The target is an ASCH domain-containing protein from Gordonibacter sp., possibly just one domain of it.

Target sequence: MTDHEGQLKCLSFQEPYATLIVLGHKTIECRTRSIQTPIKDLVVCASKTASAYYPIDGLAYGFAIGLVDVVDREPFTKGHREAAMMSRMPDKKSNAWKLENARLIKPFPVKATASFFYVEHEIEVLSTNRQAYFEHYSDIIVNDDNLATESIEAFFGDLGELWEMFAL

Starting binder: MRVRLLRSLARDLRESREKLEREGSREAVVAGIRLINYVAGIFAYFDFAEEYEEIEDPEEKEEFRRAMLEVLRELERLRDAINRARRA

Here is the predicted structure of the unmutated complex.
Amino acid sequence: MTDHEGQLKCLSFQEPYATLIVLGHKTIECRTRSIQTPIKDLVVCASKTASAYYPIDGLAYGFAIGLVDVVDREPFTKGHREAAMMSRMPDKKSNAWKLENARLIKPFPVKATASFFYVEHEIEVLSTNRQAYFEHYSDIIVNDDNLATESIEAFFGDLGELWEMFAL
Amino acid sequence: MRVRLLRSLARDLRESREKLEREGSREAVVAGIRLINYVAGIFAYFDFAEEYEEIEDPEEKEEFRRAMLEVLRELERLRDAINRARRA
């Protein structure tokens, strides 16, 4: 029987949700799975899977990026949507996992499986300074050639509609 | 609630621009580009225009509008700072 003692408990989240969690903006996770709480020091991992959502270049896909505590869970209701960063109710009856104490860590690569998975790794908690978070990634996941002007130019081209709506 | 996110994004963009302007380093340029891509992903993933249109309270609506304009301004300023640093 495999013993997980001394290992880090990890869970994969799609971006941008993984980043929103570790930066403290998303404080509710919506999952159909019921869990025992509390879970202390859950390692938040950015999923490699971005095909269902707009891919965000420069995020640490496939890396552990932070820690969060799951302090409670309850049935998911309409009042949870904003903290979960959701615009609509889930299709299935779901749980609201209450998240607290989000912390950034020095990122490290993971090979995630379905559901919870376990790894051995040293944890280095980083400053809560968000600028330091993005600078730290430059040392690990830098594709200097592919921080490309073309994708940035396309984004800025798309901002015109927002400028028209909000400036007028 | 989205107003807090928008203000946080604007602050992060401004701080990245200010650091880039002070240091001019490759690391600061890369961090700025990564931050812009993160903001782009947030904008692509959430429909802020729809959320704005649905706000009924005029004071809240104006607060959202001002926060969004600040993000847009700092996005352009950071892009310009990145472009200057890459030409230097």

Nobody has measured binding here, so every structure and outcome below is a computed prediction.

## Design 1: I42W

Ile42, on the binder's second helix, rests against the target's Pro16 and Leu20. The I42W variant looks like neither a better nor a worse predicted binder than the incumbent, which is still the starting sequence. Tryptophan keeps those partners and reaches target Ile56, but binder Asp12 loses its salt bridge to target Arg130. Gains and losses may cancel, and the mutation is dropped.

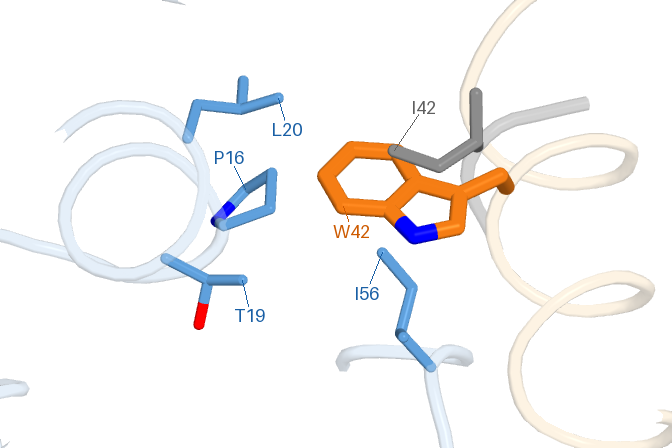
I42W beside target Pro16, Thr19, Leu20 and Ile56, with the old side chain in gray, the new one in orange and target residues in blue. The close-ups each come from a single predicted structure, whose polar contacts are dashed; the text counts only contacts that most of the models share.

## Design 2: R2M+A49M

Arg2, in the binder's first helix, only grazes target Glu82 and Met85, while Ala49, in the third, touches target Met165. With R2M+A49M, predicted binding holds steady. Met2 settles against Met85 and Met49 extends to target Leu162, but binder Arg26 loses its salt bridge to target Asp144. The added nonpolar contact brings no net benefit, and neither mutation is kept.

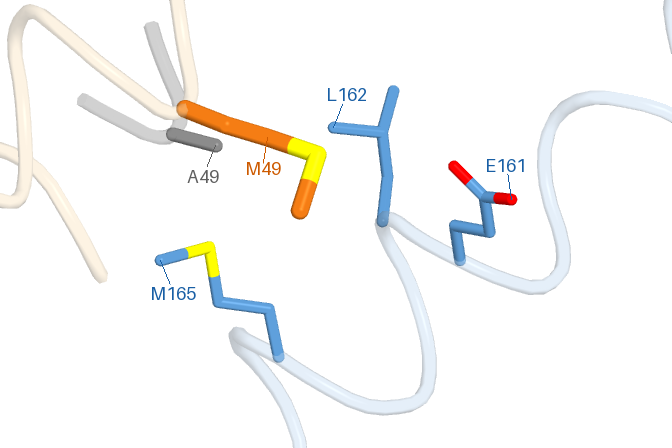
A49M with target Glu161, Leu162 and Met165.

## Design 3: L5M

Leu5, in the binder's first helix, lies against target His25. Relative to the incumbent, L5M makes the modelled interaction neither stronger nor weaker. Methionine holds on to His25 and also meets target Met85. The two side chains are similar in size and greasiness and probably do much the same job, so leucine stays.

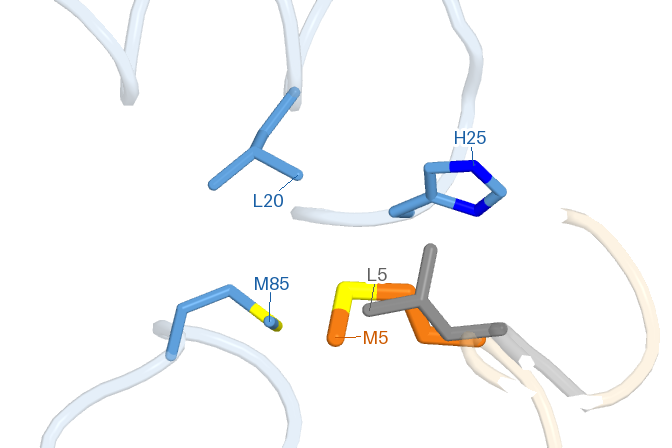
L5M with target Leu20, His25 and Met85.

## Design 4: I33V

Ile33, on the binder's second helix, contacts target Leu147 and Ile152. The I33V variant is predicted to bind about as well as the incumbent. Valine, one carbon shorter, keeps Ile152 and gives up Leu147, which suggests that the latter contact is dispensable. Isoleucine is retained.

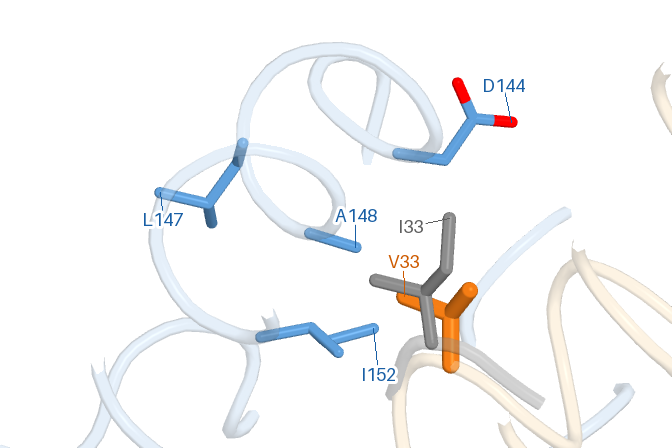
I33V with target Asp144, Leu147, Ala148 and Ile152.

## Design 5: M1G

Met1, at the binder's N-terminus, leans on target Glu82 and hydrogen-bonds to it through the backbone. With M1G, predicted binding improves. Glycine keeps the hydrogen bond, which needs no side chain. A greasy methionine may be a poor neighbor for a carboxylate, or glycine may let the chain end settle more easily. This design becomes the incumbent.

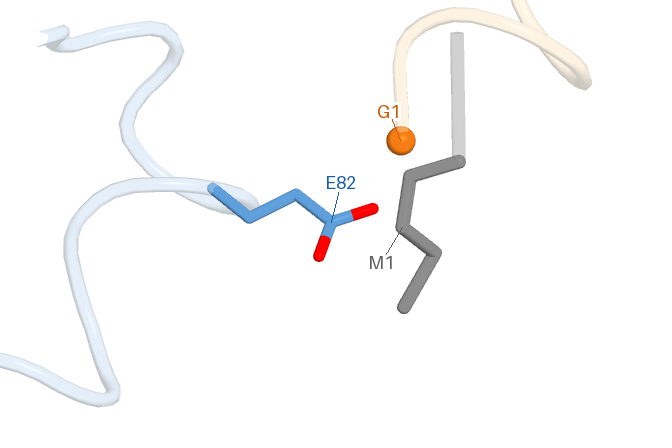
M1G with target Glu82.

## Design 6: R2H+L69P

Binder Arg2 makes only glancing contact with target Glu82 and Met85. Leu69, in the fourth helix, sits against target Trp163, Phe166 and Ala167. Relative to the incumbent, R2H+L69P makes the predicted interaction stronger.

His2 nestles against Glu82 and Met85, hydrogen-bonding to the glutamate through both side chain and backbone. Binder Gly1 trades Glu82 for a backbone-to-backbone hydrogen bond with target His25. Pro69 retains only Phe166. The better-anchored N-terminus is a plausible explanation, since proline sheds contacts and usually strains a helix, but neither mutation is tested alone. Both are carried forward.

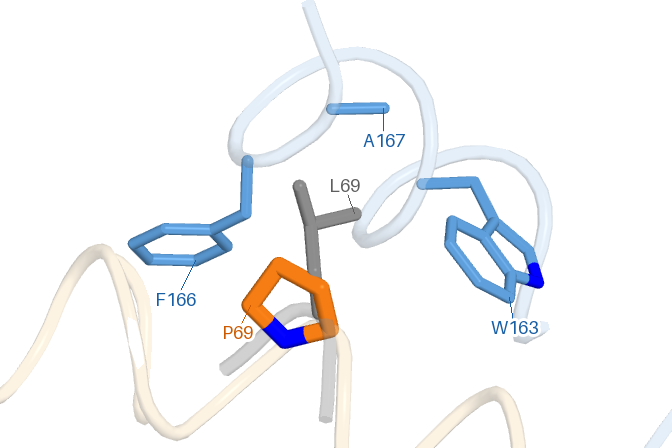
L69P with target Trp163, Phe166 and Ala167.

## Design 7: I42F

In the incumbent, binder Ile42 touches only target Pro16. The I42F variant looks like a better binder in the prediction. Its ring spans target Pro16, Leu20 and Ile56, and binder Glu51 gains a salt bridge to target Arg81.

Phenylalanine probably fills this nonpolar patch better than isoleucine. Tryptophan reached the same residues without benefit, though in a different background, so contact alone is not the explanation and the ring's size or shape may matter. Phe42 joins the incumbent.

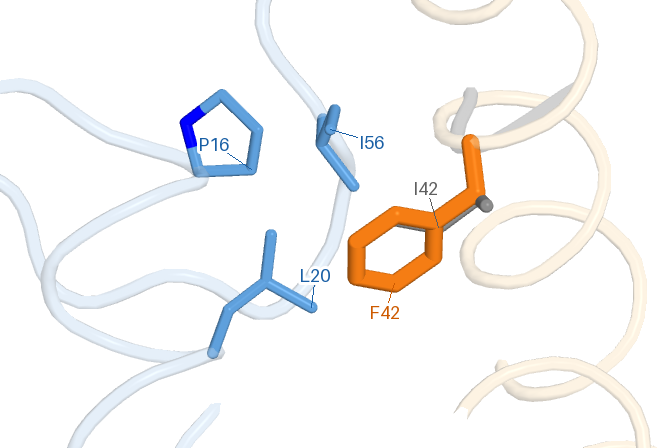
I42F with target Pro16, Leu20 and Ile56.

## Design 8: R4E+V30I

Arg4, in the binder's first helix, hydrogen-bonds to the backbone of target Gly24 and lies along His25. Val30, in the second helix, just brushes target Leu147. With R4E+V30I, computed binding holds steady. Glu4 loses the hydrogen bond and hardly reaches His25, Ile30 skims target Asp145, and binder Arg26 forms a salt bridge to that aspartate. Both mutated positions seem peripheral, and neither change is kept.

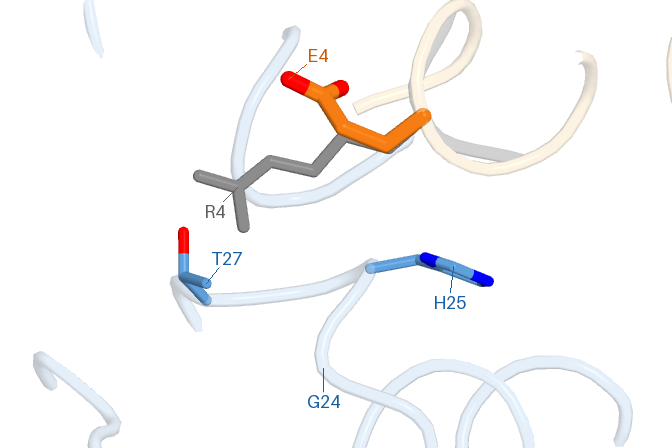
R4E with target Gly24, His25 and Thr27.

## Design 9: F42S

Binder Phe42 covers target Pro16, Leu20 and Ile56. Relative to the incumbent, F42S makes the predicted interaction much weaker. Serine has no lasting contact with the target, and the salt bridge from binder Glu51 to target Arg81 disappears. A small polar side chain presumably leaves the hydrophobic patch unfilled, so Phe42 stays.

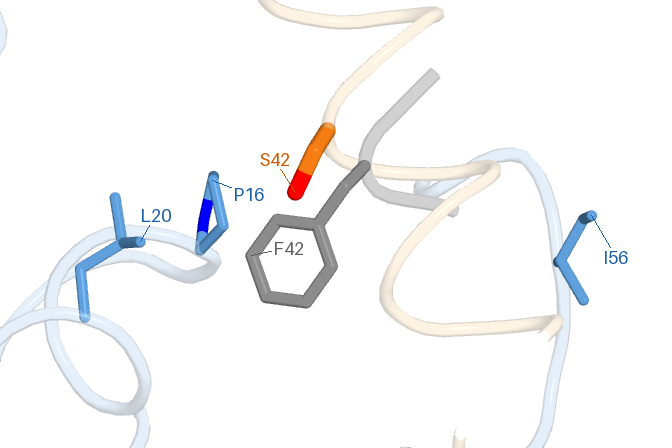
F42S with target Pro16, Leu20 and Ile56.

## Design 10: R4E

This design changes only binder Arg4, the partner of target His25 and the Gly24 backbone. The R4E variant looks neither better nor worse than the incumbent in predicted binding. Glutamate again loses the hydrogen bond and only grazes His25. Such tolerance of a charge reversal suggests that Arg4 contributes little, perhaps because water satisfies these groups equally well. The incumbent is unchanged.

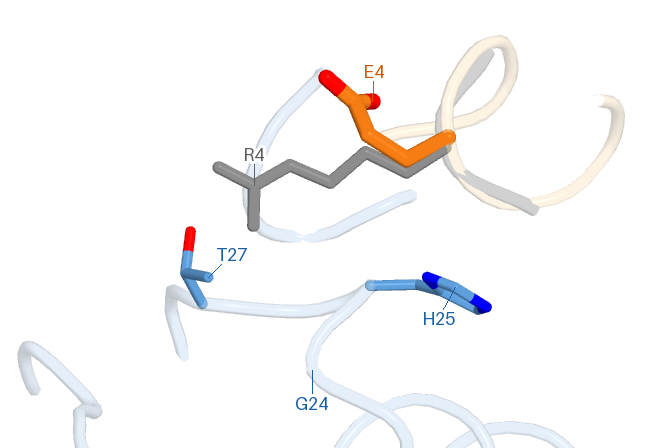
R4E, made alone, with target Gly24, His25 and Thr27.

## Design 11: L75E

Leu75, on the binder's fourth helix, presses against target Phe155 and Phe156. With L75E, predicted binding weakens sharply. Glutamate finds no stable partner on the target, and the binder docks differently. Burying a carboxylate against aromatic rings costs it its hydration with little in return, which likely disfavors the original arrangement. Leucine stays.

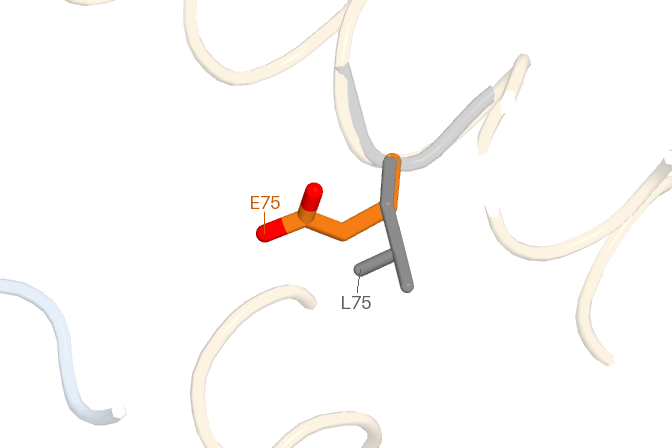
L75E, with the old binder laid onto the new pose and no target residue near enough to draw.

## Design 12: Y52F

Tyr52, in the binder's third helix, contacts target Met165 and Phe166. Relative to the incumbent, Y52F leaves the modelled interaction neither stronger nor weaker. Phenylalanine keeps both partners, so the ring appears to do the work and the hydroxyl seems optional. The mutation is not adopted.

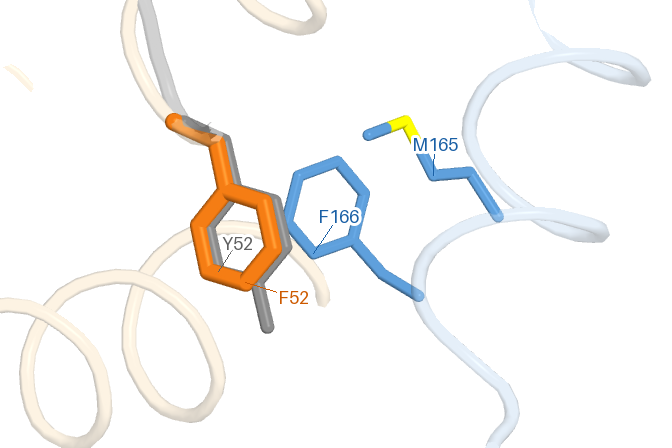
Y52F with target Met165 and Phe166.

## Design 13: F42V

Here valine replaces the binder ring that bridges target Pro16, Leu20 and Ile56. The F42V variant looks like a far worse predicted binder than the incumbent. Val42 makes no persistent target contact, and binder Glu51 again lets go of target Arg81. Valine is hydrophobic yet fails as serine does, so the position apparently needs reach as well as greasiness. Phe42 is retained.

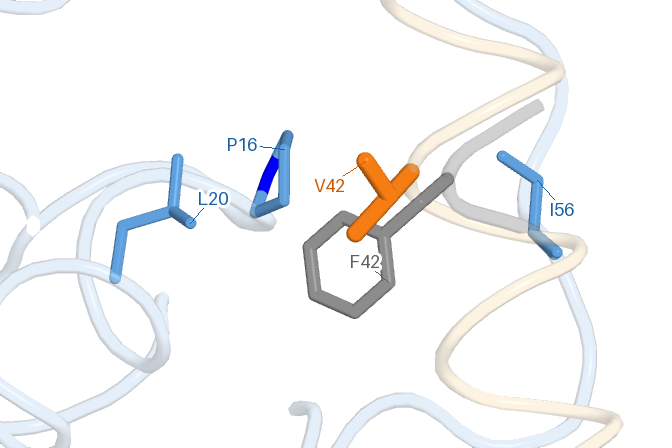
F42V with target Pro16, Leu20 and Ile56.

## Design 14: F48Q

Phe48, in the binder's third helix, has no consistent contact with the target. With F48Q, predicted binding weakens. Glutamine does touch target Leu162, but binder Glu51 exchanges its salt bridge to target Arg81 for a hydrogen bond to Ser87, and binder His2 sits less snugly against target Glu82. The new contact doesn't explain the decline. Phe48 may support the binder's own fold and so position its neighbors, and it stays.

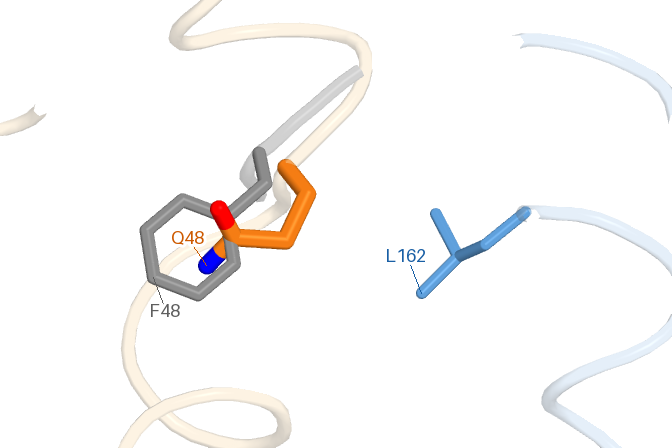
F48Q with target Leu162.

## Design 15: Y38D

Tyr38, on the binder's second helix, lies against target Leu59, Arg130 and Phe134. Relative to the incumbent, Y38D makes the computed interaction far weaker. Aspartate only brushes target Thr19 and Phe134, and the hydrogen bonds from binder Gly1 and His2 to the target are lost. A short, charged side chain probably cannot replace the ring's broad surface, and the disturbance seems to spread to the N-terminus. Tyrosine stays.

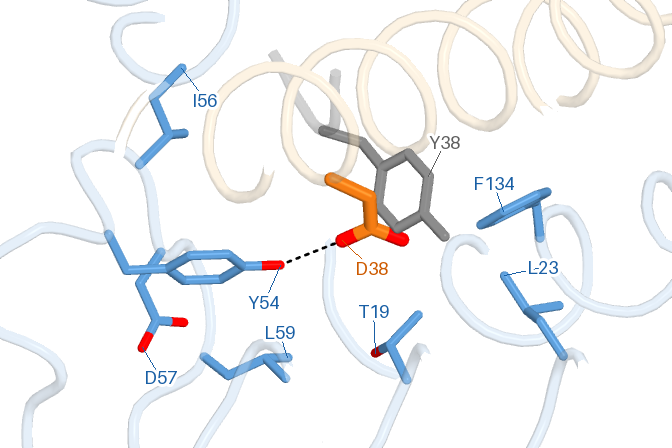
Y38D with target Thr19, Leu23, Tyr54, Ile56, Asp57, Leu59 and Phe134.

## Design 16: F42S+F43P

These neighbors on the binder's second helix serve different patches: Phe42 meets target Pro16, Leu20 and Ile56, while Phe43 meets target Phe155, Leu159 and Leu162. The F42S+F43P variant is predicted to be a much worse binder than the incumbent. No reliable placement emerges, so there are no new contacts to interpret. Proline removes another ring and may distort the helix, but F42S is already very damaging alone, so the proline's share is unknown. Neither mutation is kept.

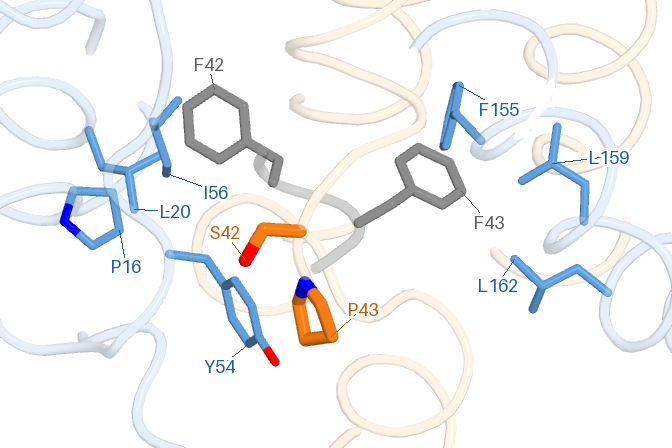
F42S+F43P laid onto the earlier design's pose, with target Pro16, Leu20, Tyr54, Ile56, Phe155, Leu159 and Leu162.

## Design 17: G1M

Binder Gly1 forms a backbone-to-backbone hydrogen bond with target His25, and G1M restores the starting residue. With this mutation, predicted binding weakens greatly. Met1 lies against target Ser87 instead, and binder His2 loses its hydrogen bonds and close contact with target Glu82. The side chain seems incompatible with the N-terminal arrangement that Gly1 and His2 share, which could explain why the loss exceeds the earlier gain from M1G. Glycine stays.

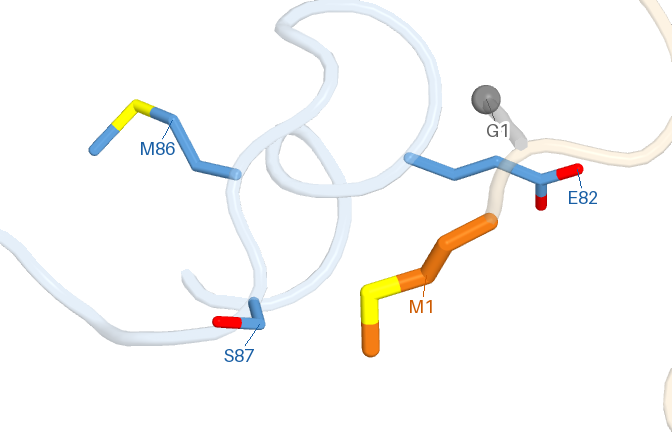
G1M, with the old binder laid onto the new pose, beside target Glu82, Met86 and Ser87.

## Design 18: H2D

Binder His2 hydrogen-bonds to target Glu82 and rests against both it and Met85. Relative to the incumbent, H2D makes the predicted interaction weaker. Aspartate hardly contacts either residue, and binder Phe46 also loses Met85. A likely reason is that aspartate repels the glutamate and cannot donate a side-chain hydrogen bond to it. Histidine is retained, though this comparison does not show how much of design 6's gain it supplied.

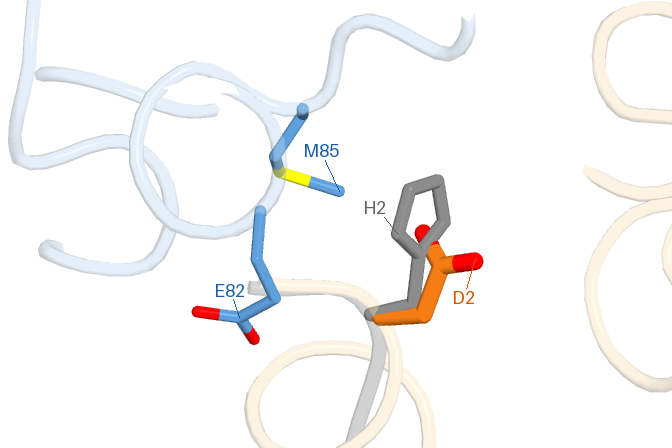
H2D with target Glu82 and Met85.

## The final binder and what the target favors

The best overall is design 7, carrying M1G+R2H+I42F+L69P. It is predicted to bind far better than the starting sequence, with a confidently modelled interface.

Final binder: GHVRLLRSLARDLRESREKLEREGSREAVVAGIRLINYVAGFFAYFDFAEEYEEIEDPEEKEEFRRAMPEVLRELERLRDAINRARRA

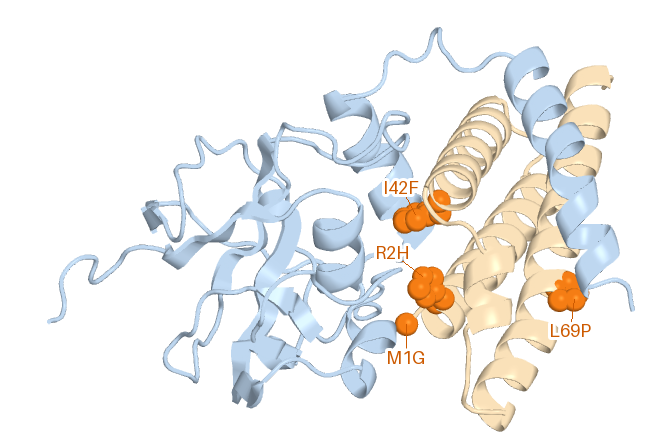
The whole final complex, with the target in pale blue, the binder in pale orange and side chains that differ from the start as orange spheres.

The predictions favor sizable, mostly nonpolar side chains at the heart of the interface. Binder position 42 does best with phenylalanine over target Pro16, Leu20 and Ile56. Tyr38 suits the surface formed by target Leu59, Arg130 and Phe134, and Leu75 suits target Phe155 and Phe156. Binder Phe43 and Leu72 extend the hydrophobic contact to target Leu159 and Leu162, though neither is tested alone.

At the binder's N-terminus, the models favor glycine at position 1, its backbone paired with target His25, followed by a histidine that hydrogen-bonds to target Glu82. Phe48 is also worth keeping despite its lack of direct contact. Binder positions 4, 5, 30, 33, 49 and 52 tolerate the substitutions tried without gaining from them, and the value of Pro69 by itself is unresolved.

The predictions argue against small residues at binder position 42, the acidic replacements at 2, 38 and 75, methionine at 1 and glutamine at 48. Extra contacts alone are no guarantee of better predicted binding: what this target appears to reward is well-filled nonpolar patches and an N-terminus free to make its hydrogen bonds.